# Nanobody variants against a PIN domain protein

The starting design was a nanobody (VHH) that rested its three CDR loops on a mostly helical face of its target, a PIN domain protein from Verrucomicrobiota. All structures and binding effects described here were computed, not measured.

Target sequence: MSAGLIIDTGPIVALLNRADTWHEWTVERLTQSSPPLITCEAVLSEAFFILSSVRCGTERLSDAIRSGAILCRFDLAAQTAPVCGLLTKYADVPMSLADACLVRMSELNPGLPILTLDSDFRVYRRNGRQVIPAVLP

Starting nanobody: QVQLVESGGGLVQPGGSLRLSCAASGFPIGFEIMIWVRQAPGKGPEWIAYISVVGSGIRDDSTKGRFTISRDNAKNTLYLQMTSLKPEDTALYYCARADYGTYEYEYRGPGTQVTVSS

Folding the sequences together gives this model.
């Protein structure tokens, strides 16, 4: 039923770039189970930019999206008010648009953890003050 | 560590069927290009099937229509379903991970022997 994992930019890049410091850690998390990987356009935009300097990086990410191995499941247009509220609340961290979208995704999918390399997810809260279920190194 | 372990081979009569398995560890098989290669006695290696993130194919010769490649990402396992087996299918069968850009590959496992004879 709630079989899925919300995935941040760092782990996407680490998965698709064997030279990434966190490649093995990310692979281990994903091969122990094979949950559906869901994310948002803001994360995908960041991942494409970073992977553009990685051999075959953009091809690998494009293939993952085309096949459904990574799913884009966020409608920013419908979520503008809460996303902008999060950006204001965390302006001094600072919070990226991708981070704000991921926090909102966690609010919309309360049973799904976020896979991330960013320790700021220990600081962010969902639904005001709830700890976000997250998988970090 | 990347490891591949092939299994499912054996002795079978002509016209029979076998399902080969390739258990992978150290990488997520669903994000890679995987292939089956066979090597008959006294012959060079022959790739026969591939599966990528977005598609799959069988080499277009005597194995087309008889062999099917598939994978189970949850078990991190690659399969080759072989039917209507012929004596010329006798070979040591290996799976391999192919490079995304060059399609070069290396064997990482011992292979599994398929022998088709009366």
């Amino acid at each position: 039923m709630s079989a899925g994992l919300i995935i941040d930019t760092g782990p996407i890049v680490a998965l698709l770039n064997r030279a990434d410091t966190w490649h093995e850690w990310t692979v281990e998390r994903l091969t122990q189970s094979s949950p559906p990987l869901i994310t948002c356009e803001a994360v995908l935009s960041e991942a494409f930019f970073i992977l553009s300097s990685v051999r075959c990086g953009t091809e690998r990410l494009s293939d993952a999206i085309r096949s459904g191995a990574i799913l884009c499941r966020f409608d920013l247009a419908a979520q503008t008010a809460p996303v902008c509220g999060l950006l204001t609340k965390y302006a001094d961290v600072p919070m990226s648009l991708a981070d704000a979208c991921l926090v909102r995704m966690s609010e919309l999918n309360p049973g799904l953890p976020i896979l991330t390399l960013d320790s700021d997810f220990r600081v962010y809260r969902r639904n005001g003050r709830q700890v976000i279920p997250a998988v970090l190194p | 560590q990347v490891q591949l372990v092939e299994s499912g081979g054996g002795l079978v009569q002509p016209g029979g069927s076998l399902r080969l398995s390739c258990a992978a560890s150290g990488f997520p098989i669903g994000f890679e290009i995987m292939i089956w290669v066979r090597q008959a006695p006294g012959k060079g290696p022959e790739w026969i099937a591939y599966i990528s993130v977005v598609g799959s194919g069988i080499r277009d010769d005597s194995t087309k229509g008889r062999f099917t490649i598939s994978r189970d990402n949850a078990k991190n396992t690659l399969y080759l379903q072989m039917t209507s087996l012929k004596p010329e299918d006798t070979a040591l069968y290996y799976c391999a991970r192919a490079d995304y850009g060059t399609y070069e590959y290396e064997y990482r496992g011992p292979g599994t022997q398929v022998t088709v004879s009366s």

Numbering runs sequentially along each chain, without an antibody scheme.

In the binder's CDR1, Phe31 sat in a nonpolar patch formed by target Leu15, Ala64, Ala69 and Ile70, with binder Pro28 and Glu32 making neighboring contacts. In CDR2, Val53 and Val54 leaned on the target helix carrying Asp63. CDR3 reached the target through Arg97, Asp99 and Tyr100, and framework Asn73 made a backbone hydrogen bond with target Ser34. This design was the first baseline, the running best from which each variant was made and against which it was judged.

## 1. G26M/F31L

Binder Gly26 only grazed target Val27, whereas Phe31 occupied the nonpolar patch. With methionine and leucine in their places, the design scored far below the baseline. No reliable pose emerged. Leucine may fill the patch less well than an aromatic ring, although losing the flexible glycine could also have mattered.

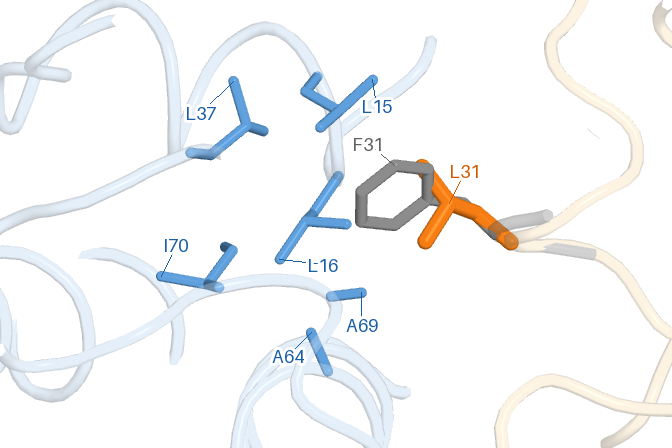
F31L laid onto the baseline pose near target Leu15, Ala64, Ala69 and Ile70, with the old side chain gray, the new one orange and target residues blue. These views use one predicted model apiece and draw its polar contacts as dashes; the text goes by what most predictions agree on, which may be fewer bonds.

## 2. F27G

This mutation removed the ring of binder Phe27, which lightly brushed target Val27 and Thr31. The result was expected to be a much weaker binder, and it could not be placed with confidence. Such faint contacts hardly explain the loss, so the ring probably supported the shape of CDR1.

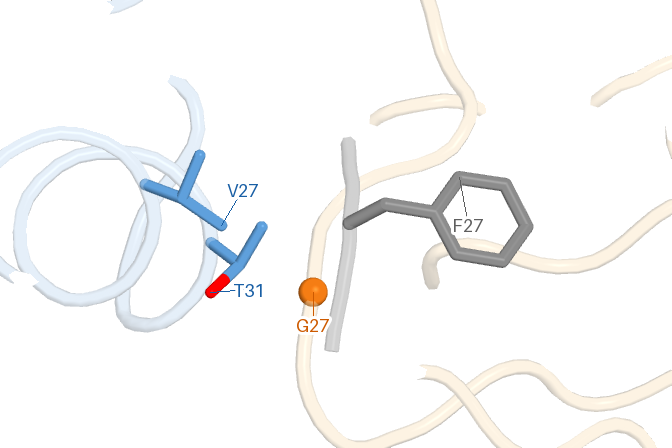
F27G laid onto the baseline pose beside target Val27 and Thr31.

## 3. F27D/Y100E

Acidic residues replaced binder Phe27, at the edge of the interface, and Tyr100, which lay against target Cys56, Glu59 and Arg60 and hydrogen-bonded to Asp63. The pair scored far below the baseline, leaving the pose uncertain. Glutamate might have been repelled by target Glu59 and Asp63, but losing the binder's Phe27 ring could have been enough.

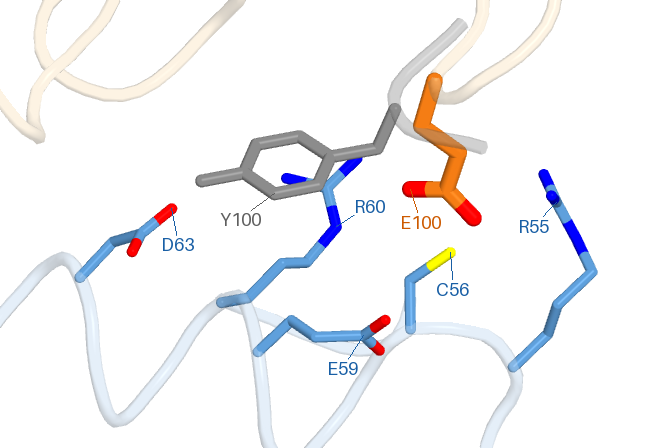
Y100E laid onto the baseline pose among target Cys56, Glu59, Arg60 and Asp63.

## 4. V54L/R97A

Binder Val54, which touched target Asp63 and Arg66, became leucine, while binder Arg97, against the similarly charged target Arg18, became alanine. Much weaker binding was expected, and no dependable pose was found. Any relief of charge repulsion was apparently outweighed, perhaps by crowding in CDR2 or lost support for CDR3.

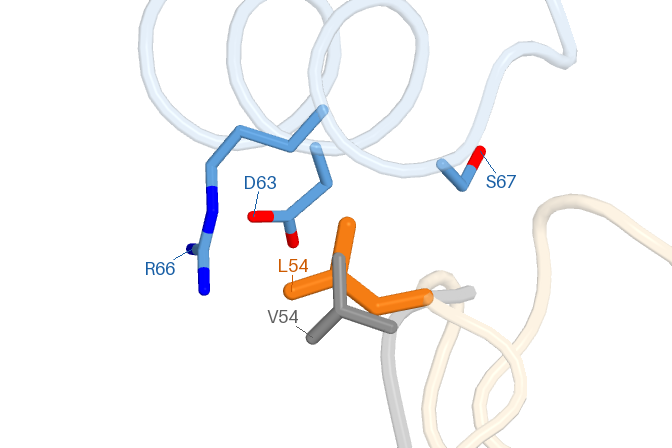
V54L laid onto the baseline pose near target Asp63, Arg66 and Ser67.

## 5. P28H/V54W

Histidine replaced binder Pro28, which rested on target Val27 and Thr31, and tryptophan replaced binder Val54, beside target Asp63 and Arg66. This design scored far below the baseline and had no trustworthy placement. Either aromatic ring could have been difficult to fit against the target's helices.

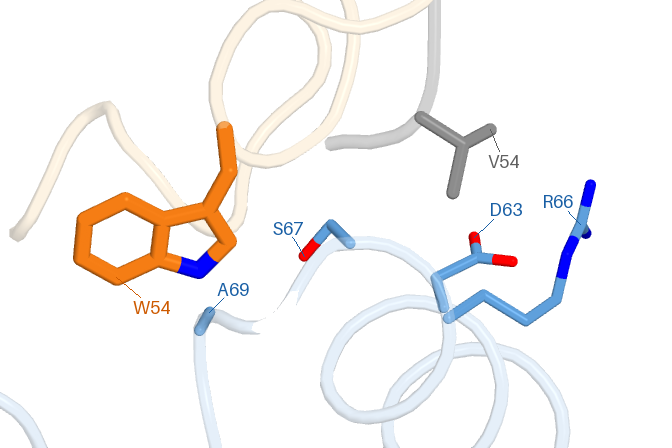
V54W laid onto the baseline pose near target Asp63, Arg66, Ser67 and Ala69.

## 6. D99E/Y100P

Both mutations fell in CDR3, where Asp99 formed a salt bridge with target Arg55 and binder Tyr100 met target Cys56, Glu59, Arg60 and Asp63. The variant was expected to be a far weaker binder.

It adopted a different pose, in which Glu99 had no lasting partner and Pro100 touched only target Cys56 and Arg60. Proline lacks tyrosine's hydroxyl and restricts the backbone, so it may have reshaped the loop, though the longer glutamate may also have fitted poorly.

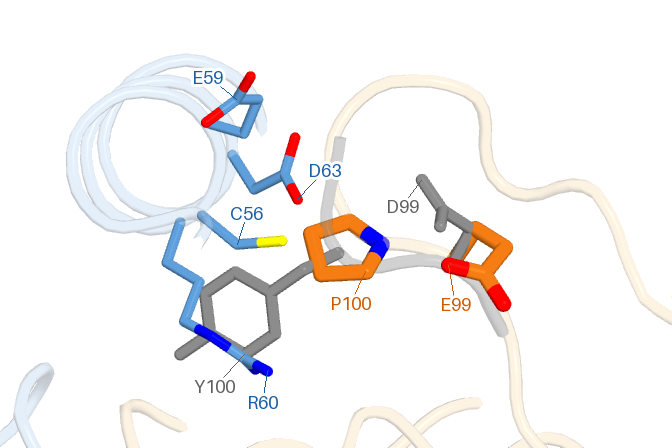
D99E/Y100P near target Cys56, Glu59, Arg60 and Asp63, with the old binder laid onto the new pose.

## 7. E32W/R97D

Binder Glu32, salt-bridged to target Arg18 and Arg60, became tryptophan, and binder Arg97, next to target Arg18, became aspartate. The design scored far below the baseline, with its pose unresolved. Tryptophan cannot form salt bridges, and the new acid presumably failed to compensate.

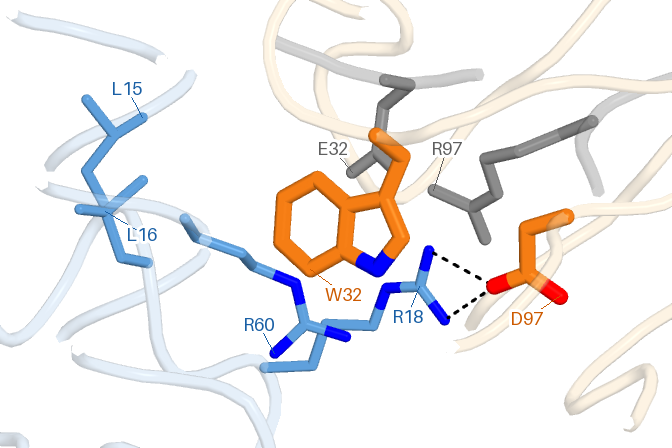
E32W/R97D with target Leu15, Leu16, Arg18 and Arg60.

## 8. F27S/E32W

Serine replaced binder Phe27, which skimmed target Val27 and Thr31, while tryptophan replaced binder Glu32, the partner of target Arg18 and Arg60. A much weaker binder was predicted. No convincing pose appeared, plausibly because CDR1 lost both internal support and its charge pairing.

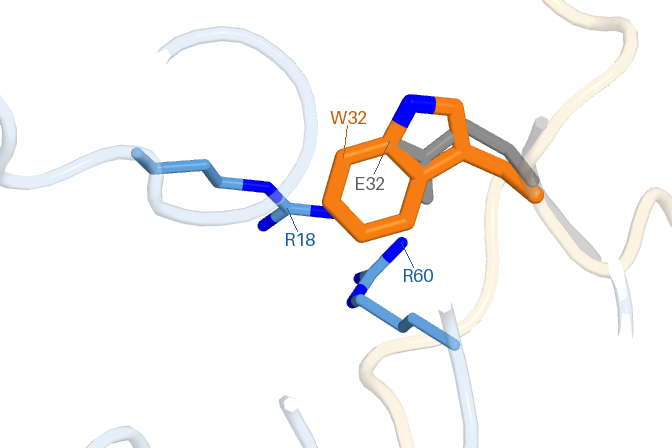
E32W laid onto the baseline pose beside target Arg18 and Arg60.

## 9. F31M

Methionine took the place of binder Phe31, which had nestled among target Leu15, Ala64, Ala69 and Ile70. On its own, this mutation scored far below the baseline and left the binder without a reliable placement. Being hydrophobic was apparently insufficient: the patch seemed to favor a broad, rigid ring over a flexible chain.

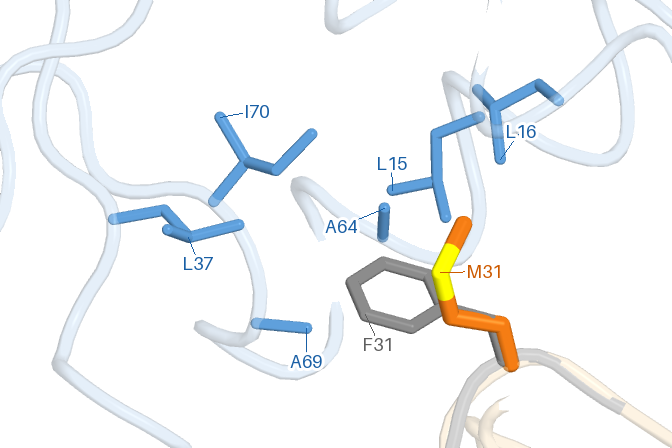
F31M laid onto the baseline pose among target Leu15, Ala64, Ala69 and Ile70.

## 10. V54W/Y100L

Binder Val54, against target Asp63 and Arg66, grew to tryptophan, and binder Tyr100, hydrogen-bonded to that same aspartate, became leucine. Binding was expected to be far weaker, and the pose was uncertain. Excess bulk in CDR2 and loss of the tyrosine's ring and hydroxyl were both plausible causes.

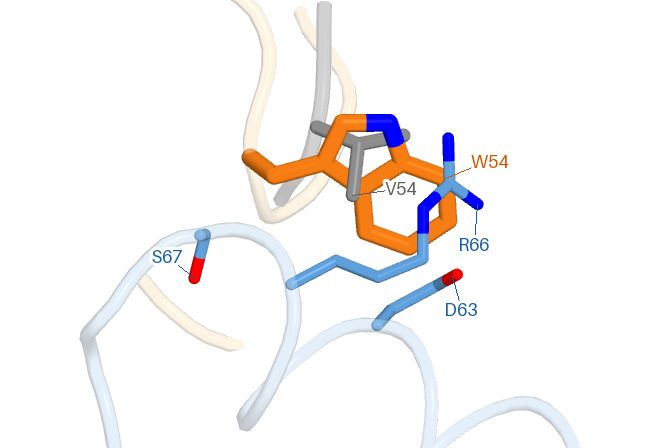
V54W laid onto the baseline pose beside target Asp63, Arg66 and Ser67.

## 11. V53P

Proline replaced binder Val53, which leaned on target Asp63. The design scored above the baseline, and V53P was carried forward.

Pro53 kept the same contact, while binder Tyr100 now packed against target Asp63 as well as hydrogen-bonding to it. Because proline limits backbone motion, it may have held CDR2 in a shape suited to the helix.

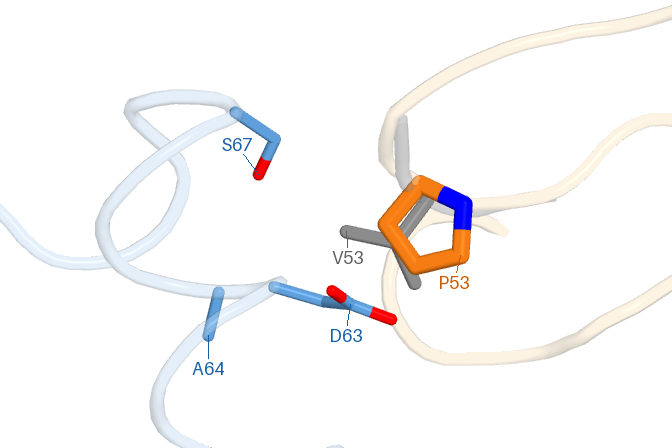
V53P with target Asp63, Ala64 and Ser67.

## 12. P53S/V54Y

Binder Pro53, touching target Asp63, became serine, and binder Val54, touching target Asp63 and Arg66, became tyrosine. Together they scored far below the new baseline. Both replacements kept the same partners, so the contacts did not explain the drop. A looser loop or an awkwardly large ring might have been responsible.

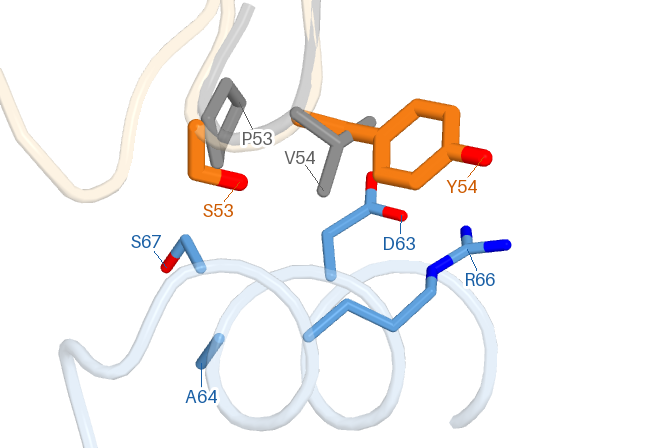
P53S/V54Y with target Asp63, Ala64, Arg66 and Ser67.

## 13. I29L/Y105I

These mutations changed binder Ile29 in CDR1 and Tyr105 in CDR3, neither of which touched the target consistently. The variant was expected to be a stronger binder and became the baseline.

The new side chains also lacked steady target contacts. Elsewhere, binder Pro28 gained contact with target Leu15, and binder Tyr100 lost its packing against target Asp63. An indirect adjustment of the loops seemed likely, though neither mutation could be credited separately.

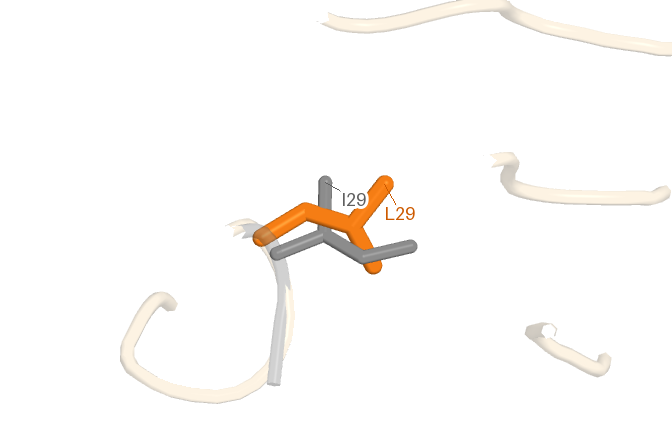
I29L, with no target residue near enough to be drawn.

## 14. F31I/G101Y

Isoleucine replaced binder Phe31, whose patch by now included target Leu16, and tyrosine replaced binder Gly101, which just reached target Arg55 and Cys56. The design scored far below the baseline.

Ile31 kept a backbone hydrogen bond to target Arg60 but packed only against Leu15. Binder Tyr101 met target Cys56 and Glu59, hydrogen-bonding to the latter, and binder Tyr100 regained its packing with target Asp63. These additions probably could not make up for a poorly filled nonpolar patch.

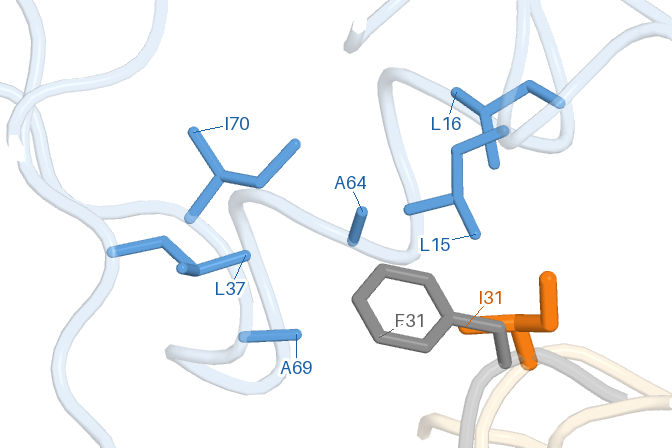
F31I among target Leu15, Leu16, Ala64, Ala69 and Ile70.

## 15. P28L/G55S

Binder Pro28, then touching target Leu15, Val27 and Thr31, became leucine, while binder Gly55, with no stable target contact, became serine. This pair scored above the baseline, and both mutations were kept.

Leu28 lay against target Leu30 and Thr31, while binder Ser55 found no steady partner. Leucine's longer nonpolar side chain may have suited that helix, but an effect of serine on CDR2 was also possible.

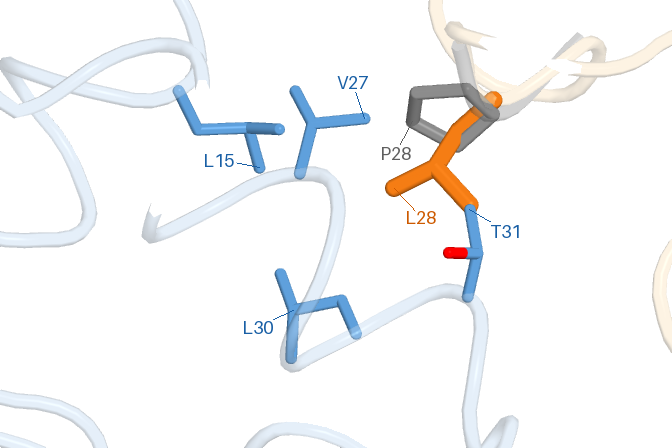
P28L with target Leu15, Val27, Leu30 and Thr31.

## The final design and what the target favored

Design 15 was the best overall. Carrying P28L/I29L/V53P/G55S/Y105I, it scored far above the start and had a confidently predicted interface.

Final nanobody: QVQLVESGGGLVQPGGSLRLSCAASGFLLGFEIMIWVRQAPGKGPEWIAYISPVSSGIRDDSTKGRFTISRDNAKNTLYLQMTSLKPEDTALYYCARADYGTYEIEYRGPGTQVTVSS

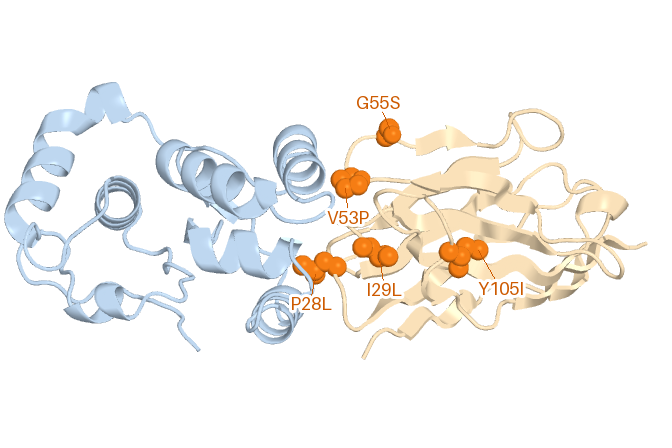
The whole final complex, with the target pale blue, the binder pale orange and side chains that differ from the start as orange spheres.

The predictions favored an aromatic ring at binder position 31, where phenylalanine covered target Leu15, Leu16, Ala64, Ala69 and Ile70. Around it, binder acids met target arginines: Glu32 with Arg18 and Arg60, Asp99 with Arg55 and, in the final complex, Glu106 with Arg18. Binder Tyr100 supplied both packing and a hydrogen bond to target Asp63. In CDR2, rigid Pro53 and compact Val54 were preferred, while the best CDR1 combined nonpolar Leu28 with Phe27, a likely structural support.

The predictions argued against removing the binder's rings at positions 27 and 31, each costly as a single mutation. They also disfavored designs that enlarged Val54 or replaced Glu32, Arg97, Asp99 or Tyr100, although those changes were seen only in pairs. The favored binders kept all these residues and varied the loop positions around them.